Substitutions in a nanobody designed against a bacterial molybdenum cofactor guanylyltransferase

The target is a bacterial molybdenum cofactor guanylyltransferase, with the sequence: MSSRPEITAIILAGGQARRMTGQDKGLIELAGRPLIAWVLERIAPQADETLISANRHLETYAKLGYPVVPDRQPDYRGPMAGIYAAGQQARGEWLLAVPCDAPFLPRDLVRRLLDHAIATNSRLVRAADGEQVHYTLLLLHRSLLPDLAAHVSEGRLKLQSWQAERAAETVIFSDEPDAFLNINTPDDLAAAELRAQHAC

The starting nanobody, numbered sequentially rather than by an antibody scheme, is: EVQLVESGGGVVQPGGSLRLSCVASRITFSLGIMAWYRQTPGNQRDWLATIMIDGETVYADSVKGRFTVSRDNAKNTVYLQMNSLRPEDTALYYCRDYNNKYWGQGTLVTVSS

All structures and outcomes described here are computed predictions, and none comes from an experiment.

The first variant carries Val58Tyr in the binder's CDR2, and its predicted affinity is much lower than that of the starting design. Val58 rests against target Pro70, a small nonpolar side chain meeting a nonpolar ring. With tyrosine there, no reliable binding pose emerges, so the new contacts are unknown. The much larger side chain may simply not fit. The starting design remains the parent sequence, the best design so far and the one to which each new swap is applied.

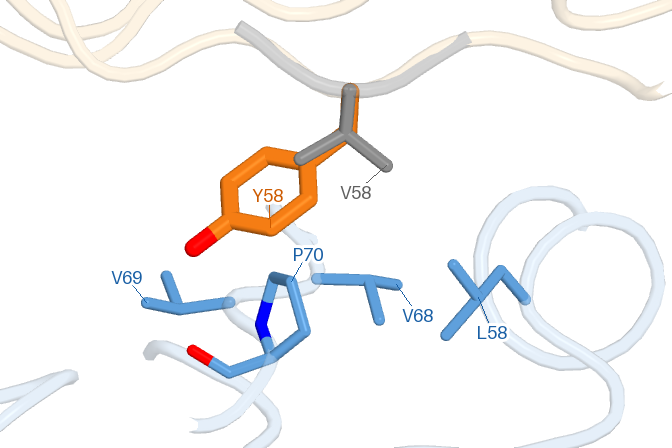
Val58Tyr overlaid on the parent pose near target Leu58, Val68, Val69 and Pro70, with the old side chain in gray, the new one in orange and target residues in blue. Only one of the repeated predictions is pictured each time, with dashes for its possible hydrogen bonds; some don't hold up in repeat predictions, and the text doesn't count them.

Combining Met52Asn in CDR2 with Tyr98Ile in CDR3 gives a far poorer predicted binder. In the parent sequence, Met52 lies against target Val69 and Gln89, while Tyr98 covers the target loop formed by Gly65, Tyr66 and Pro67. The variant cannot be placed on the target with confidence. One swap shortens a nonpolar side chain and makes it polar, and the other removes a broad aromatic face. Either could be responsible, and neither is kept.

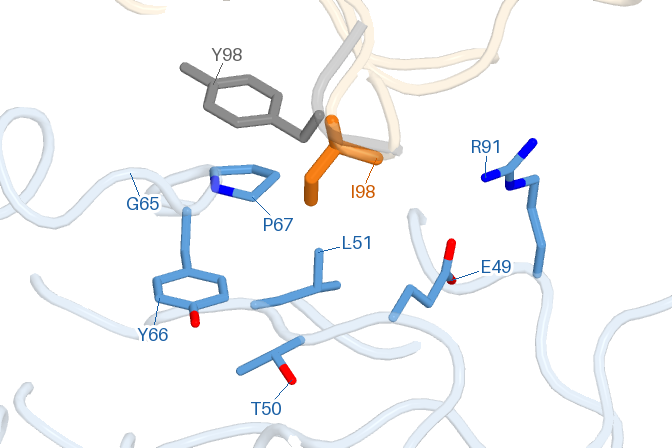
Tyr98Ile overlaid on the parent pose, with target Glu49, Leu51, Gly65, Tyr66, Pro67 and Arg91.

With Tyr98Asp alone, predicted affinity is again much lower, and the pose is again uncertain. Aspartate is short and charged, so it is a poor substitute for a ring lying across target Gly65 to Pro67, and it would be costly to bury without a partner. The result suggests that this loop is best met by a sizeable, largely nonpolar surface.

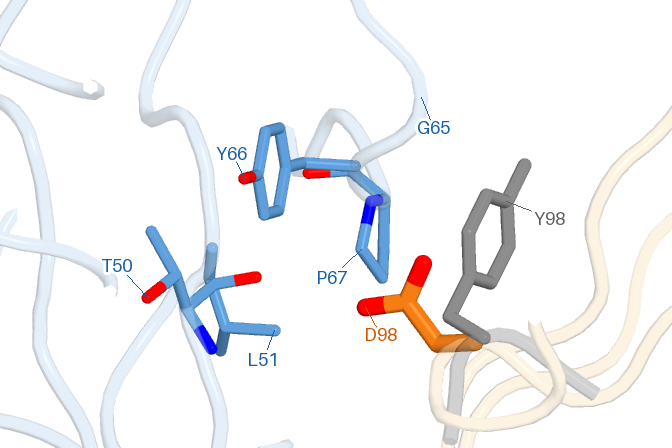
Tyr98Asp overlaid on the parent pose, with target Thr50, Leu51, Gly65, Tyr66 and Pro67.

Ile53Trp, in CDR2, also makes a far poorer predicted binder. Binder Ile53 hydrogen bonds through its backbone to target Gln89 and sets its side chain against Gln89 and Arg91. The tryptophan variant has no dependable pose. Its wide, rigid indole may be hard to accommodate without shifting the backbone that makes this bond. Isoleucine stays in the parent sequence.

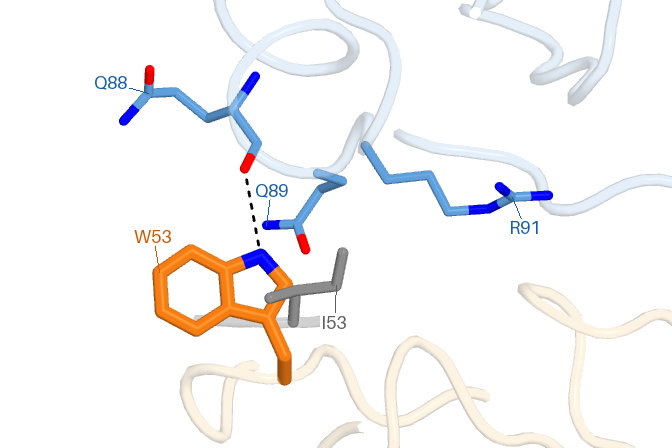
Ile53Trp beside target Gln88, Gln89 and Arg91.

When Met52Asn is made by itself, predicted affinity is lower. Asn52 still touches target Gln89 but no longer reaches Val69, as might be expected of a shorter, polar residue. Elsewhere, binder Val58 picks up target Leu58 and binder Asn99 picks up target Arg91, while binder Phe29 leaves target Ser3, Arg4 and Pro5. The swap is discarded. Because the drop is milder than for the earlier pair, Tyr98Ile probably added to that loss.

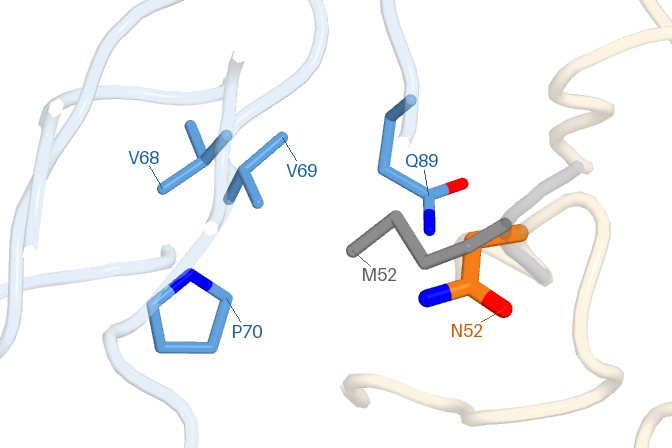
Met52Asn beside target Val68, Val69, Pro70 and Gln89.

Ser30Tyr, in CDR1, yields a better predicted binder. The backbone of Ser30 hydrogen bonds to target Arg91, whereas Tyr30 only grazes that residue, and neighboring Phe29 loses its contacts with target Ser3, Arg4 and Pro5. These changes do not explain the gain, although they imply that the target's N-terminus is dispensable as a contact. This variant becomes the parent sequence.

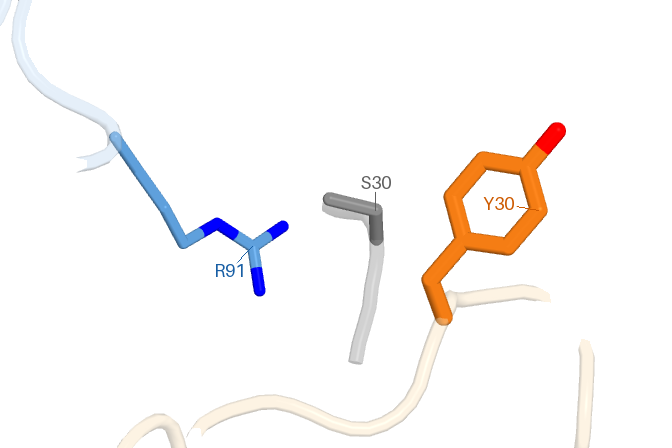
Ser30Tyr beside target Arg91.

Enlarging the same residue with Tyr30Trp lowers predicted affinity. The light touch of Tyr30 on target Arg91 disappears, and Trp30 finds no lasting partner on the target, although binder Asn99 now lies against Arg91. So small a change in contacts offers little explanation, but aromatic bulk alone does not appear to be what this position rewards. Tyr30 is retained.

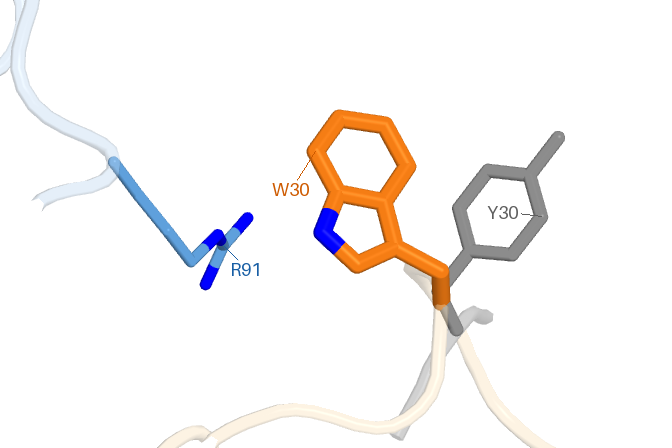
Tyr30Trp beside target Arg91.

For Ile53Arg, predicted affinity is higher. Arg53 keeps the backbone hydrogen bond that isoleucine makes to target Gln89, and it adds a salt bridge to target Glu49 and a hydrogen bond to the Gln89 backbone. It also lies against target Arg91, which brings like charges close together. In CDR3, binder Arg96 gains a hydrogen bond to the backbone of target Gly65. Arginine is long but slender and flexible, so it can plausibly reach the acid where a bulky ring would not fit, and the new polar bonds seem to outweigh the repulsion. Arg53 joins Tyr30 in the parent sequence.

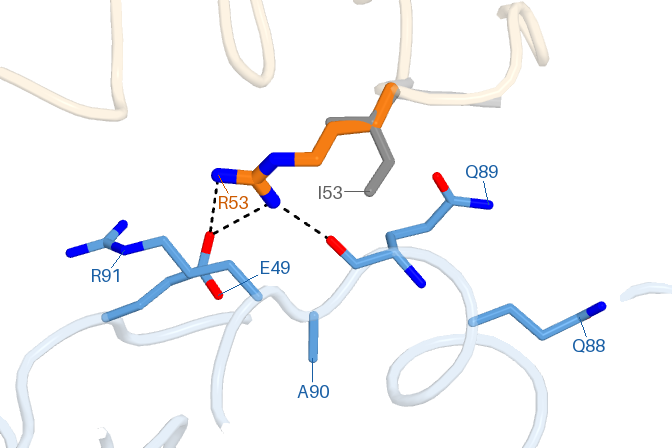
Ile53Arg beside target Glu49, Gln88, Gln89, Ala90 and Arg91.

The variant pairing Ile33Leu in CDR1 with Arg96Tyr in CDR3 is a much poorer predicted binder. Leu33 sits against target Pro67 just as Ile33 does. Tyr96, however, only brushes target Gly65, and the hydrogen bond from Arg96 to that backbone is gone. The lost bond is the more visible cause, but the different branching of leucine could also matter, and the two effects cannot be separated. Both swaps are dropped.

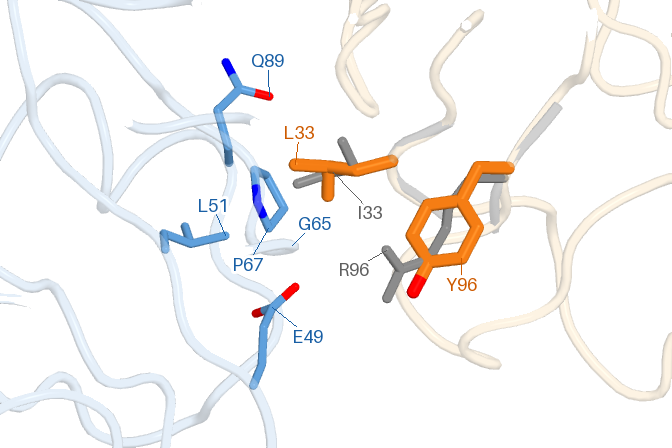
Ile33Leu and Arg96Tyr, with target Glu49, Leu51, Gly65, Pro67 and Gln89.

Predicted affinity is much lower with Arg53His. His53 still touches target Gln89 and Arg91, but the salt bridge to Glu49 and the hydrogen bonds with Gln89 vanish, as does the bond from binder Arg96 to target Gly65. Histidine is shorter than arginine and mostly uncharged at neutral pH, which probably leaves it unable to engage the acid. Removing the like charge beside Arg91 does not compensate, and Arg53 stays.

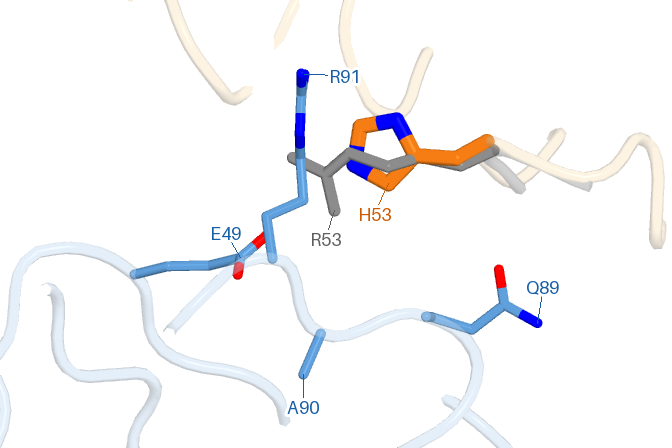
Arg53His beside target Glu49, Gln89, Ala90 and Arg91.

Tyr98Phe leaves predicted affinity essentially unchanged. Phe98 keeps the packing against target Tyr66 and Pro67 and gives up only the contact with Gly65. Taken with the aspartate result, this suggests that the ring does the useful work and the hydroxyl contributes little. With no gain from the swap, the parent sequence keeps Tyr98.

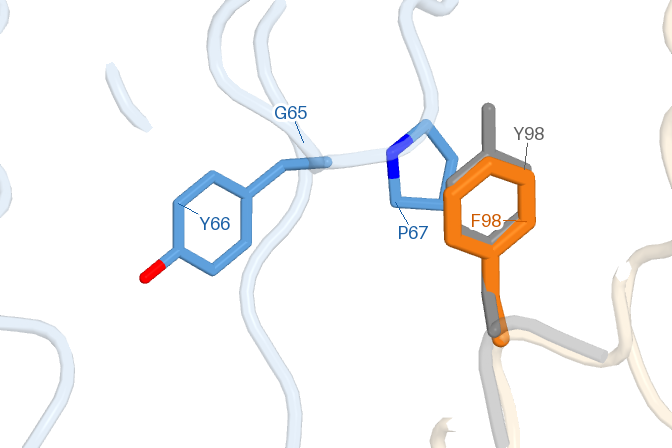
Tyr98Phe beside target Gly65, Tyr66 and Pro67.

Together, Met52Leu in CDR2 and Asn99Asp in CDR3 give a better predicted binder. Leu52 preserves the contacts of methionine with target Val69 and Gln89, using a less flexible nonpolar side chain. Asp99 turns the hydrogen bond between asparagine and target Arg91 into a salt bridge, though it also places a negative charge near target Glu49. Binder Asp54 gains a backbone hydrogen bond to target Gln89, while binder Tyr37 loses its bond to the backbone of target Ala62 and binder Tyr98 loses touch with target Gly65. Charge pairing and a firmer fit are both plausible sources of the gain, and neither swap can be credited alone. Both enter the parent sequence.

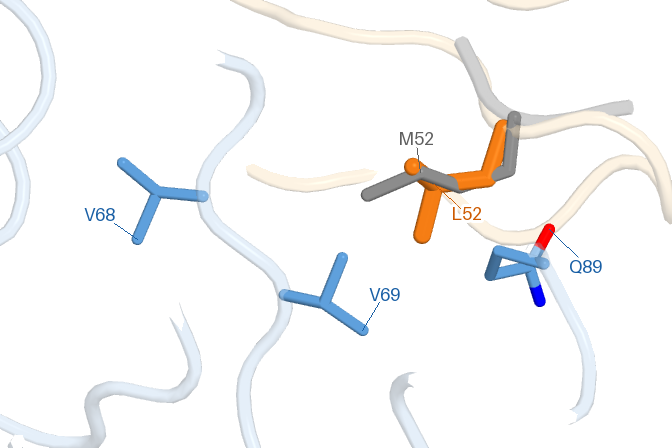
Met52Leu beside target Val68, Val69 and Gln89.

Arg53Pro with Tyr98Phe produces a far poorer predicted binder, for which no convincing pose is found. In the parent sequence, Tyr98 lies on target Tyr66 and Pro67, and Arg53 bonds to target Glu49 and Gln89. Since Tyr98Phe alone is neutral in the previous parent sequence, proline is the likelier cause. It has no charge to offer Glu49, lacks a backbone amide hydrogen and restricts the shape of the loop. Neither swap is carried forward.

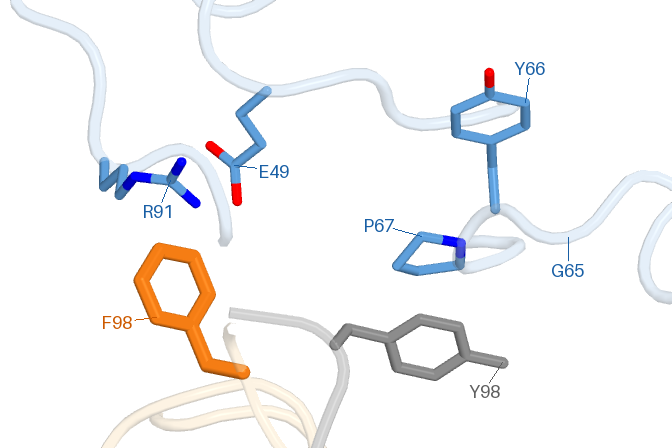
Tyr98Phe overlaid on the parent pose, with target Glu49, Gly65, Tyr66, Pro67 and Arg91.

Leu52Thr sharply lowers predicted affinity. Leu52 spans target Val69 and Gln89, whereas the threonine variant has no trustworthy pose. Like asparagine, threonine is smaller and more polar than methionine or leucine, so it probably covers Val69 poorly. The residues tried here point to a need for a nonpolar side chain with enough reach, and leucine is kept.

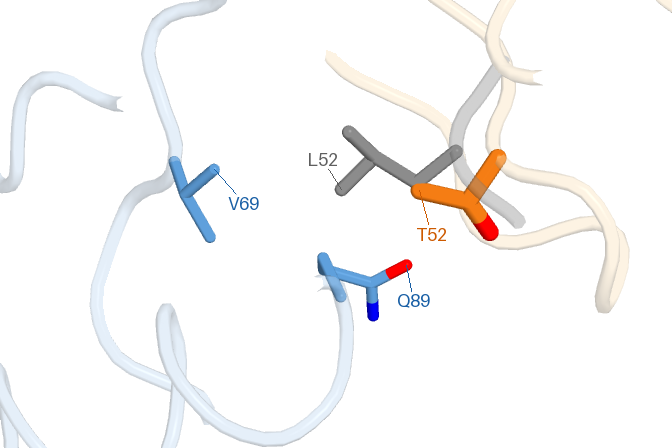
Leu52Thr overlaid on the parent pose, with target Val69 and Gln89.

With Asp54Glu in CDR2, the design is a much poorer predicted binder. Asp54 forms a salt bridge with target Arg72 and hydrogen bonds to target Gln89 through both backbone and side chain. Glutamate has the same charge, yet the variant's pose is unresolved. The extra methylene may carry the carboxylate beyond the point where it can serve both partners. The parent sequence keeps Asp54.

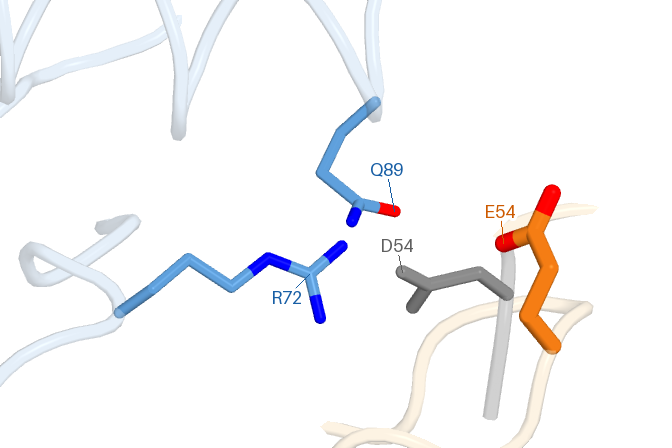
Asp54Glu overlaid on the parent pose, with target Arg72 and Gln89.

The best design overall carries Ser30Tyr, Met52Leu, Ile53Arg and Asn99Asp. It is a far better predicted binder than the starting design, and its interface is modelled with confidence. Its sequence is: EVQLVESGGGVVQPGGSLRLSCVASRITFYLGIMAWYRQTPGNQRDWLATILRDGETVYADSVKGRFTVSRDNAKNTVYLQMNSLRPEDTALYYCRDYDNKYWGQGTLVTVSS

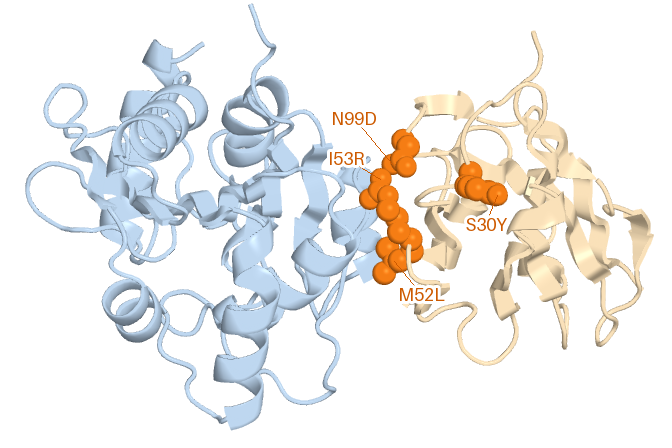
The whole final complex, with the target in pale blue, the binder in pale orange and the side chains that differ from the start as orange spheres.

Against this target, the predictions favor a closely fitted CDR2 that combines charge pairing with nonpolar packing. Binder position 52 suits leucine or methionine against target Val69 and Gln89, position 53 an arginine that reaches target Glu49 and bonds to Gln89, and position 54 the short acid aspartate between target Arg72 and Gln89. Position 58 does better with compact valine than with tyrosine against target Pro70. In CDR3, the predictions favor an aromatic ring at position 98 over target Tyr66 and Pro67. With less certainty, since each is varied only in a pair, they support Arg96 at the backbone of target Gly65 and Asp99 opposite target Arg91. Tyrosine is preferred at position 30, for reasons the contacts do not reveal.

The rest of the modelled interface comes from binder Ile33 on target Pro67, binder Glu56 paired with target Arg72, and framework residues Trp47 and Ala60 on the target helix bearing Leu58, Glu59 and Ala62, though none of these is tested alone. The predictions argue against small polar residues at binder position 52, tryptophan, histidine and probably proline at 53, a longer acid at 54, a bulky ring at 58, aspartate at 98 and tryptophan at 30.